# Modelled interface between a nanobody and a nucleoside phosphorylase domain

One lysine stands out at this site: it sits in a loop of the target, beside a hydrophobic patch of valine, leucine and isoleucine, and a glutamate lies close by. The target is the nucleoside phosphorylase domain-containing protein from an unclassified Candidatus Margulisiibacteriota bacterium, and the binder is a nanobody. Structures and effects alike are computed, by comparing modelled interfaces; nothing here is measured.

Target sequence: MPKKILIAAALKIEIAPFCKHLNAKLVSSNKNLTVYQSTLENICVTIANFGVGNAFNKNLKQFDMQSIDAAFLIGMAGGLKTQQKIGDIAFPENIISVTTKNLSEVKHPSENFLYKLKTIRPAGNILCTNKIINNAEKKALAPDVDFVDMESYHFCNNCVTRDIPFLVIKALSDNLTTQFPKLEFLIGNPFKKDFWKSFFYFLKNPRELFWLWKMYKNMDKAVNANYKSVLAVIQELFAK

Starting nanobody sequence: EVQLVESGGGLVQAGGSLRLSCVASGIELSEWGTAWYRQPPGNERDWVATIFLGRPSYADSVKGRFTVSRDNAKNTLYLQMNSLEPEDTATYYCWDFENDIWGQGTLVTVSS

Residues are numbered sequentially along each chain as shown. The lysine is target Lys131, and its acidic neighbour is Glu137. In the starting model, binder Asp100 forms a salt bridge with Lys131 but also lies near Glu137. Binder Phe97 covers the patch, touching Val98, Leu127, Ile133 and Leu141. At the framework edge, binder Asp46 pairs with target Lys139, Trp47 covers Lys139, Ala140 and Pro143, and Tyr37 hydrogen-bonds to the backbone of Ala136. The starting nanobody is the first baseline. Each mutant is compared with the current baseline and replaces it only where stated.

## CDR1 and the hydrophobic patch

The first mutant carries Trp32 to Phe, in CDR1. Trp32 touches target Val98 and Leu127 and hydrogen-bonds to the backbone of Val98. In comparison to the baseline, the mutant shows a predicted gain in affinity for the target, and it becomes the new baseline. Phe32 keeps the contacts with Val98 and Leu127 but not the hydrogen bond. The contacts alone do not explain the gain; a smaller aromatic ring may simply be easier to accommodate here.

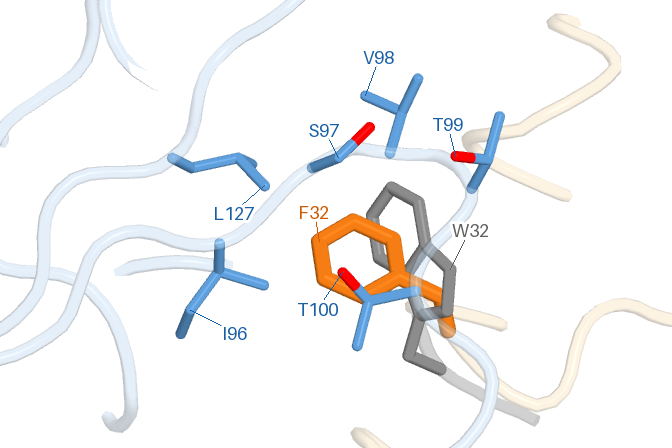
Close-up of Trp32 to Phe, with the old side chain gray, the new one orange and target residues, including Val98 and Leu127, blue. The close-ups each come from a single predicted structure, whose polar contacts are dashed; the description keeps to bonds found in a majority of the models.

The next mutant combines Phe32 to Trp, Phe52 to Tyr, Phe97 to Tyr and Glu98 to Phe. Phe32 and Phe97 lie on the patch, Phe52 in CDR2 touches target Leu141, Asp144 and Val145, and Glu98 in CDR3 forms a salt bridge with Lys101. The combined substitution is predicted to reduce affinity for the target by a large margin, so the baseline stays. The model finds no reliable placement for the new side chains. Losing the negative charge opposite Lys101 may contribute, but the changes cannot be separated.

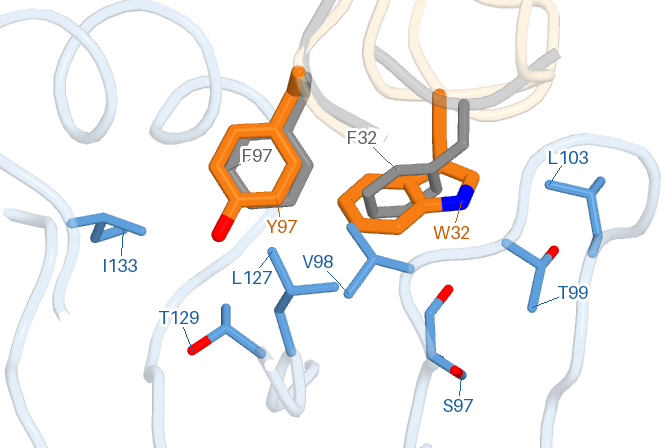
Close-up of Phe32 to Trp and Phe97 to Tyr, with target residues including Val98, Leu127 and Ile133.

Ala35 to Thr is a single change in CDR1, where Ala35 makes only slight contact with target Ala140. Predicted call for this mutant: binding is greatly reduced, and the baseline is kept. Thr35 has no dependable modelled position. Threonine is larger than alanine, so there may be little spare room at this point.

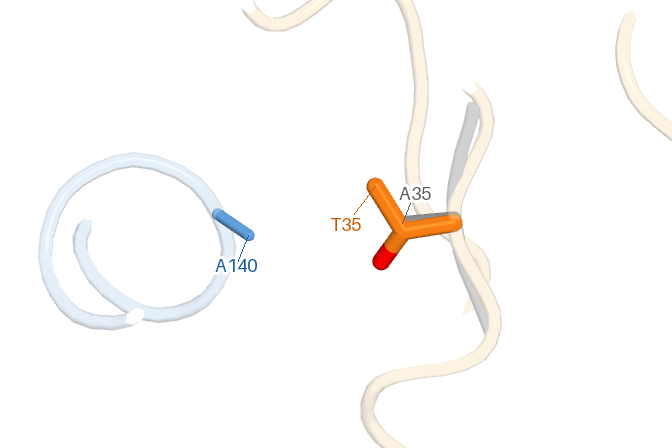
Close-up of Ala35 to Thr, with target residue Ala140.

## CDR1 and CDR2 together

This mutant pairs Phe32 to Thr with Leu53 to Arg. Phe32 touches Val98 and Leu127, while Leu53 in CDR2 only grazes Thr100 and Lys101. Placed in the baseline, the pair favorably shifts predicted binding to the target, and the mutant becomes the new baseline. Thr32 still reaches Val98 and Leu127. Arg53 now contacts Leu103 and forms a salt bridge with Glu105. That pairing of opposite charges is a plausible source of the gain, though this mutant alone does not isolate it.

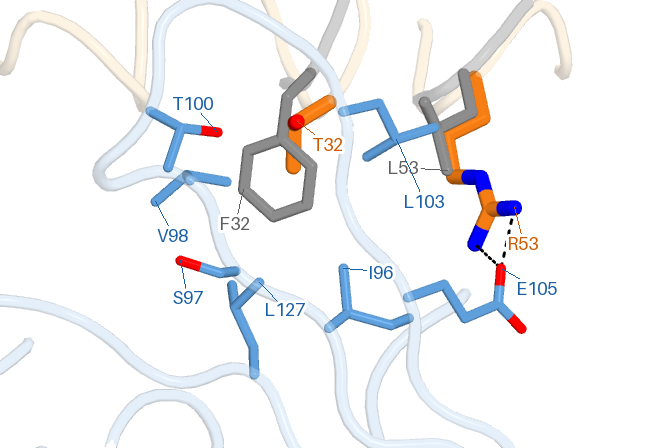
Close-up of Phe32 to Thr and Leu53 to Arg, with target residues including Val98, Leu103 and Glu105.

Thr32 to Phe then restores the aromatic ring while Arg53 remains. Thr32 touches Val98 and Leu127. Relative to the baseline, the change is likely neutral for binding the target, and the baseline is retained. Phe32 contacts Val98, Lys101, Asn102 and Leu103 instead. Since either residue at position 32 gives a similar prediction, the preceding gain probably owes most to Arg53.

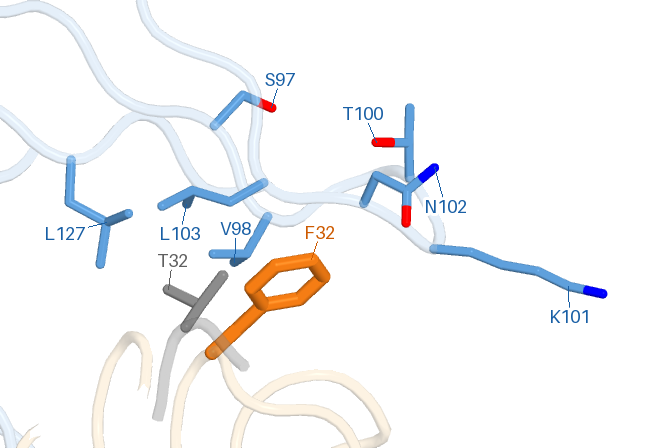
Close-up of Thr32 to Phe, with target residues including Val98, Lys101 and Leu103.

Phe52 to Ile changes the CDR2 residue that touches Leu141, Asp144 and Val145. The model rates this mutant as probably a much worse binder, and it is not carried forward. Ile52 cannot be placed with confidence. Isoleucine is smaller and not aromatic, so it may leave the surface underfilled in this particular baseline.

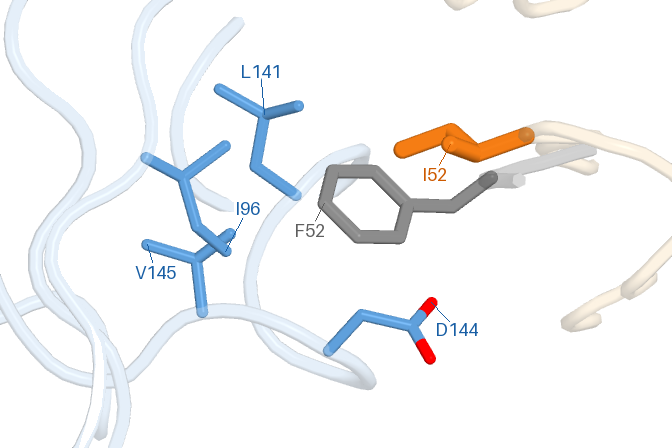
Close-up of Phe52 to Ile, laid onto the earlier design's pose, with target residues including Leu141, Asp144 and Val145.

Another mutant combines Thr50 to Trp, Phe52 to Tyr, Arg53 to Val and Glu98 to Gln. Thr50 touches Ala140 and hydrogen-bonds to its backbone; Phe52 touches Leu141, Asp144 and Val145; Arg53 contacts Leu103 and pairs with Glu105; Glu98 contacts Val98. In comparison to the baseline, this mutant shows a large predicted loss of affinity, and the baseline stands. None of the new side chains settles into a trustworthy position. Valine cannot replace arginine's charge opposite Glu105, which may be part of the cause, but the shares are unknown.

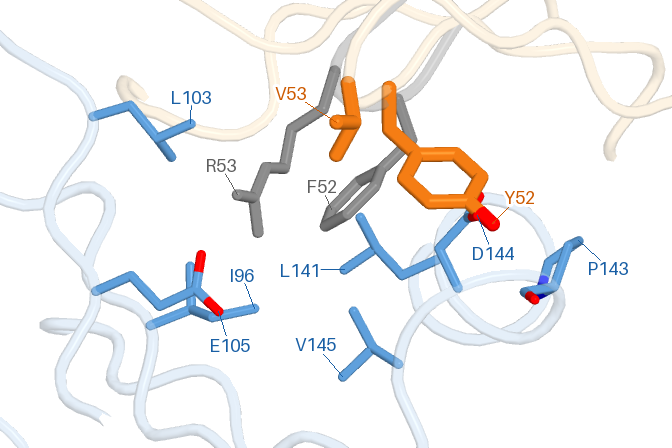
Close-up of Phe52 to Tyr and Arg53 to Val, laid onto the earlier design's pose, with target residues including Leu103, Glu105 and Leu141.

## CDR3 beside Lys131

Asp100 to Ser alters the residue beside the distinctive lysine. Asp100 forms a salt bridge with Lys131 but places a like charge near Glu137. The substitution is predicted to enhance affinity for the target and is carried forward. Ser100 still touches Lys131. Elsewhere, Thr32 gains a hydrogen bond to the backbone of Val98, Phe52 and Arg53 reach Ile96, and Thr50 and Trp95 lose contact with Ala140. Removing the repulsion from Glu137 may outweigh the lost salt bridge.

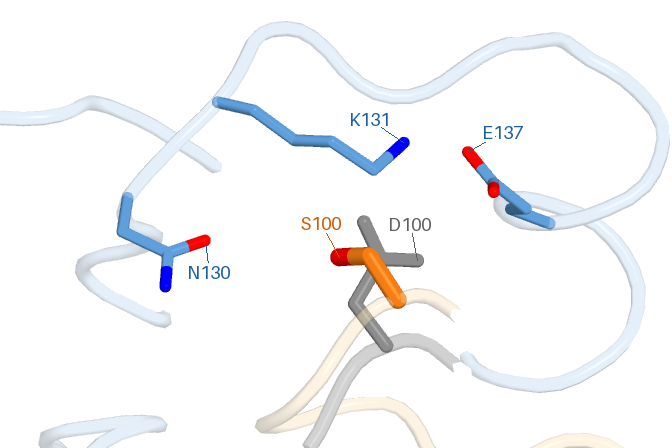
Close-up of Asp100 to Ser, with target residues Asn130, Lys131 and Glu137.

## CDR2 and its neighbours

Arg53 to Glu reverses a charge. Arg53 now touches Ile96 and Leu103, hydrogen-bonds to the backbone of Leu103 and pairs with Glu105. Predicted call: binding is strongly reduced, and the baseline is unchanged. The model offers no dependable location for Glu53. Repulsion between it and Glu105 is the likely reason.

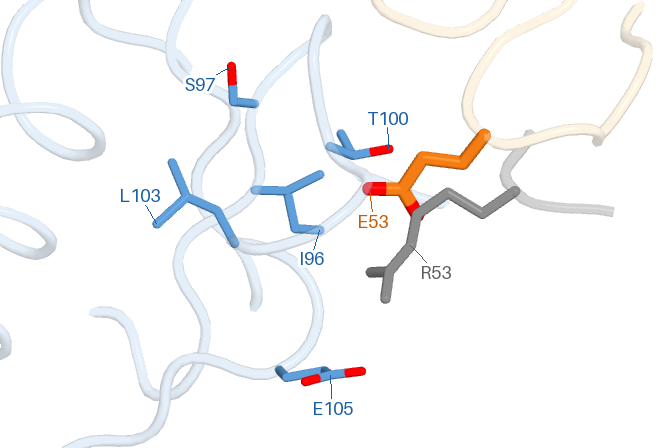
Close-up of Arg53 to Glu, with target residues including Ile96, Leu103 and Glu105.

Ala35 to Arg returns to the CDR1 position that lightly meets Ala140. Placed in the baseline, the change shifts predicted binding unfavorably and by a large amount, so it is dropped. Arg35 has no convincing modelled placement. A long, charged side chain probably does not suit a spot occupied by alanine.

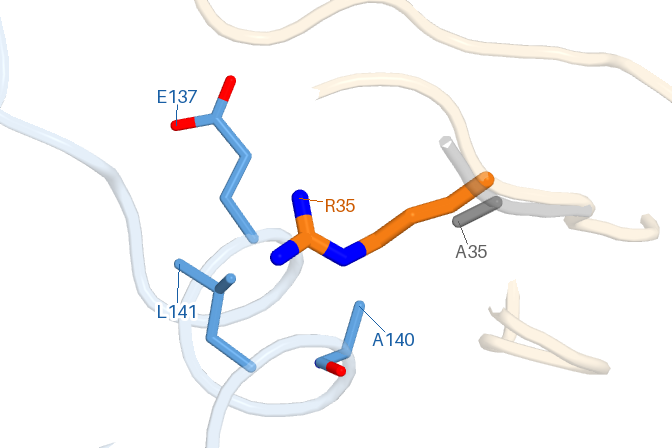
Close-up of Ala35 to Arg, laid onto the earlier design's pose, with target residues Glu137, Ala140 and Leu141.

The next mutant joins Phe52 to Ser with Arg53 to Phe. Phe52 spans Ile96, Leu127, Leu141, Asp144 and Val145, and Arg53 holds Leu103 and Glu105. Relative to the baseline, the pair is likely very detrimental to binding the target; the baseline remains. Neither new residue is placed reliably. The pair removes both a large hydrophobic side chain and a positive charge, and either loss could matter.

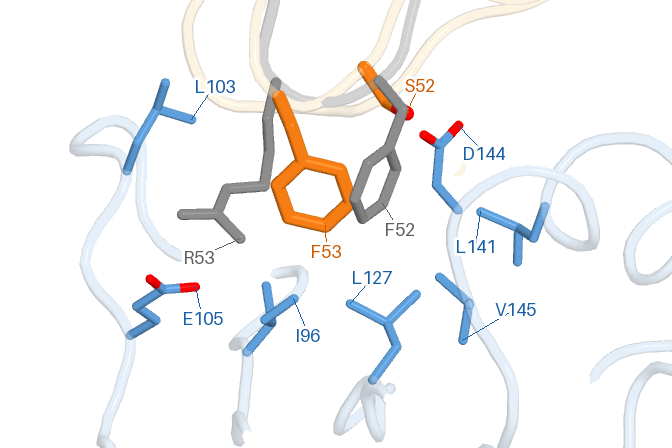
Close-up of Arg53 to Phe and Phe52 to Ser, laid onto the earlier design's pose, with target residues including Ile96, Glu105 and Leu141.

Thr50 to Ile tests the CDR2 residue that hydrogen-bonds to the backbone of Ala140. The mutant is probably a far worse binder by prediction, and the baseline is kept. Ile50 has no clear position in the model. Isoleucine lacks threonine's hydroxyl, so losing that hydrogen bond is a likely cause.

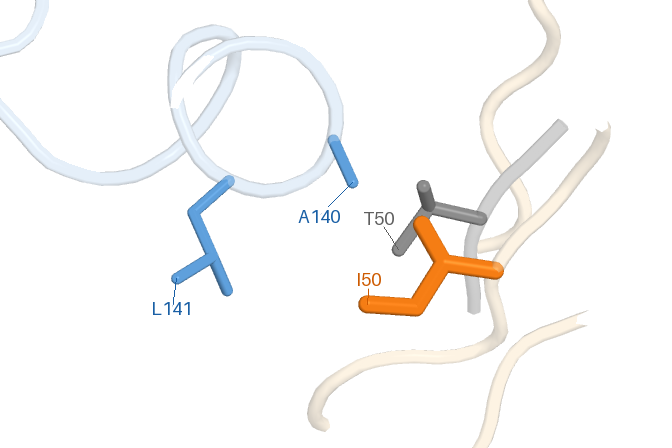
Close-up of Thr50 to Ile, with target residues Ala140 and Leu141.

Arg53 to Asn replaces the same contacts with Ile96, Leu103 and Glu105 by a shorter, uncharged side chain. In comparison to the baseline, the mutant shows a large predicted loss of affinity and is set aside. Asn53 is not confidently positioned. Asparagine is polar but cannot form a salt bridge with Glu105, which suggests that polarity alone is insufficient.

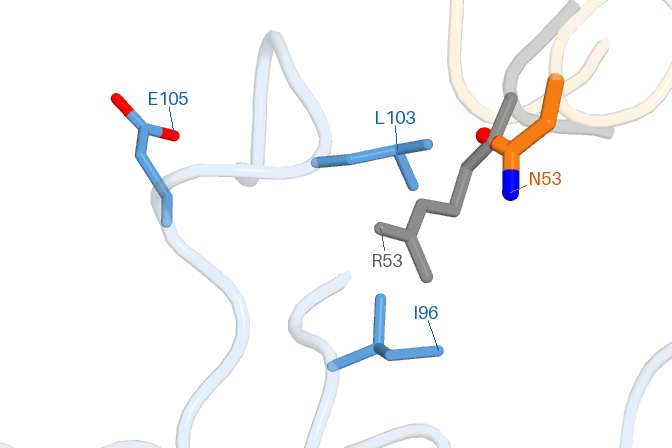
Close-up of Arg53 to Asn, with target residues Ile96, Leu103 and Glu105.

Thr32 to Tyr and Phe52 to Val come together. Thr32 touches Val98 and hydrogen-bonds to the backbone of Ser97 and Val98; Phe52 covers Ile96, Leu127, Leu141, Asp144 and Val145. The double substitution is predicted to reduce affinity for the target severely, and the baseline stays. Both replacements lack a reliable pose. Valine covers less surface than phenylalanine, but the effect of Tyr32 is not separated from it.

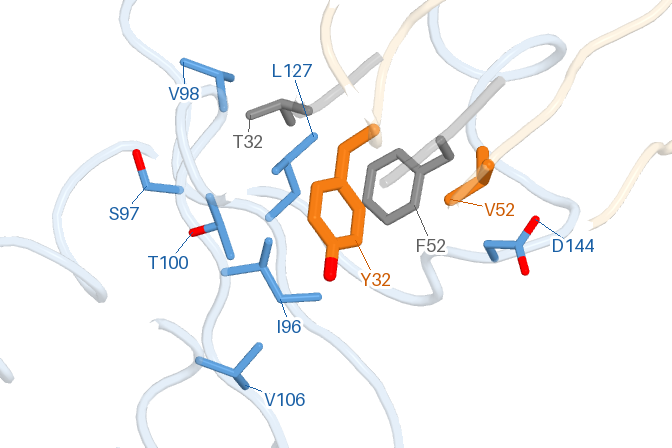
Close-up of Thr32 to Tyr and Phe52 to Val, with target residues including Ser97, Val98 and Leu127.

## CDR1 and CDR2 across the patch

This mutant carries Glu28 to Thr, Thr32 to Phe, Gly33 to Ala and Phe52 to Ile. Glu28 and Gly33 have no steady target contact, while Thr32 and Phe52 hold the contacts just described. Predicted call: binding is greatly enhanced, and the mutant becomes the new baseline. Phe32 now spans Val98, Leu103, Leu127 and Leu141, while Ile52 keeps Leu141 and Asp144. Thr28 and Ala33 only skim Lys101 and Leu141. Arg53 adds a salt bridge with Asp144, Trp95 gains a hydrogen bond to Glu137, and Thr50 regains contact with Ala140; Arg53 loses Ile96, Glu98 loses Thr99 and Ser100 loses its packing against Lys131. A large ring at 32 beside a smaller side chain at 52 may share the patch better, but no single change can claim the gain.

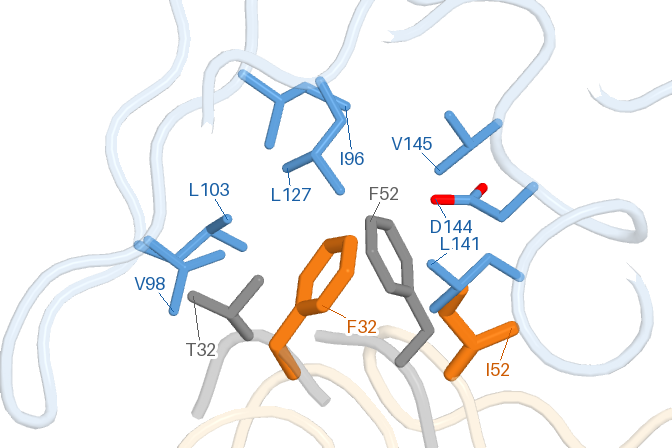
Close-up of Thr32 to Phe and Phe52 to Ile, with target residues including Val98, Leu127, Leu141 and Asp144.

## The CDR3 rim and the acidic side

Asn99 to Tyr alters a CDR3 residue without steady target contact. Placed in the baseline, it leaves predicted binding about where it was, and the baseline is retained. Tyr99 merely brushes Lys131, while Glu98 loses contact with Val98 and Ser100 loses a hydrogen bond to Lys131. The added aromatic ring seems to find little to hold.

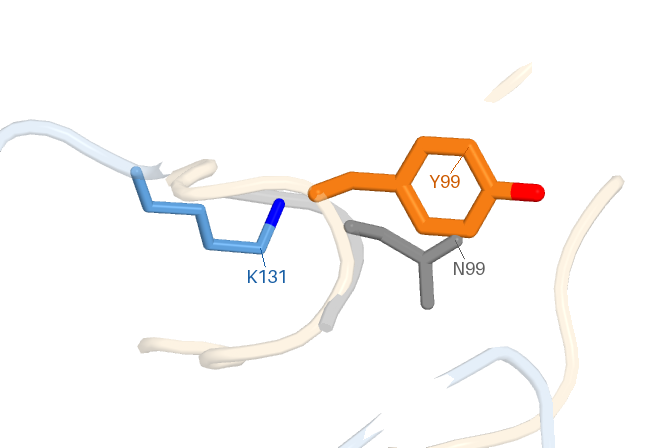
Close-up of Asn99 to Tyr, with target residue Lys131.

Arg53 to Leu is combined with Glu98 to Asp. Arg53 touches Leu103 and pairs with Glu105 and Asp144. Glu98 touches Val98, its side chain hydrogen-bonds to the backbone of Lys101, and its own backbone hydrogen-bonds to Lys131. Relative to the baseline, the pair is likely detrimental to binding the target, and it is not adopted. Leu53 moves to Thr100 and Lys101, and Asp98 only skims Lys131. Ser57 gains a hydrogen bond to Asp144, but Phe32 loses Leu103 and Leu141. Leucine cannot pair with the acidic residues, a probable contributor, though the two changes are not separated.

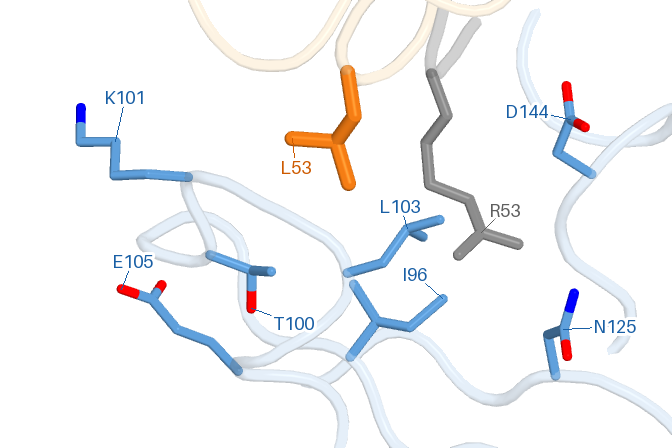
Close-up of Arg53 to Leu, with target residues including Lys101, Leu103, Glu105 and Asp144.

## The best design

The best design overall is the mutant with Thr28, Phe32, Ala33 and Ile52, which also carries the earlier Arg53 and Ser100. It is predicted to bind far better than the starting nanobody, through a confidently modelled interface.

Final nanobody sequence: EVQLVESGGGLVQAGGSLRLSCVASGITLSEFATAWYRQPPGNERDWVATIIRGRPSYADSVKGRFTVSRDNAKNTLYLQMNSLEPEDTATYYCWDFENSIWGQGTLVTVSS

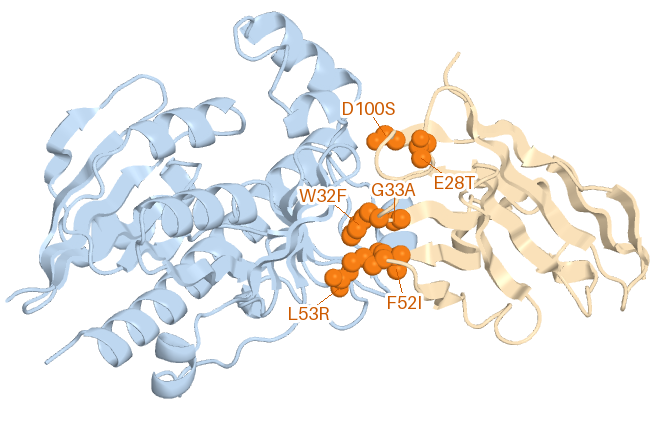
The whole final complex, target pale blue and binder pale orange, with side chains that differ from the start shown as orange spheres.

## What this target wants from a binder

The predictions favor a positive charge at binder position 53, facing target Glu105 and Asp144. Arginine serves there; glutamate and asparagine fail as single changes, and valine, phenylalanine and leucine appear only in weaker combinations.

Position 50 favors threonine, which can hydrogen-bond to the backbone of Ala140. Position 35 favors a small residue: both threonine and arginine are predicted to be much worse than alanine.

Positions 32 and 52 are best chosen together against the hydrophobic patch. Phenylalanine at 32 is favored over the original tryptophan, and threonine is tolerated. Isoleucine at 52 fails beside Thr32 yet belongs to the best design beside Phe32, where other changes accompany it.

In CDR3, serine at 100 is favored over aspartate, consistent with avoiding negative charge near Glu137. Phe97 covers the patch and Glu98 meets the Lys101 backbone; keeping both is prudent, although their replacements were tried only in combinations. Tyr37, Asp46, Trp47 and Trp95 also carry modelled contacts but were never varied, so their importance remains an inference.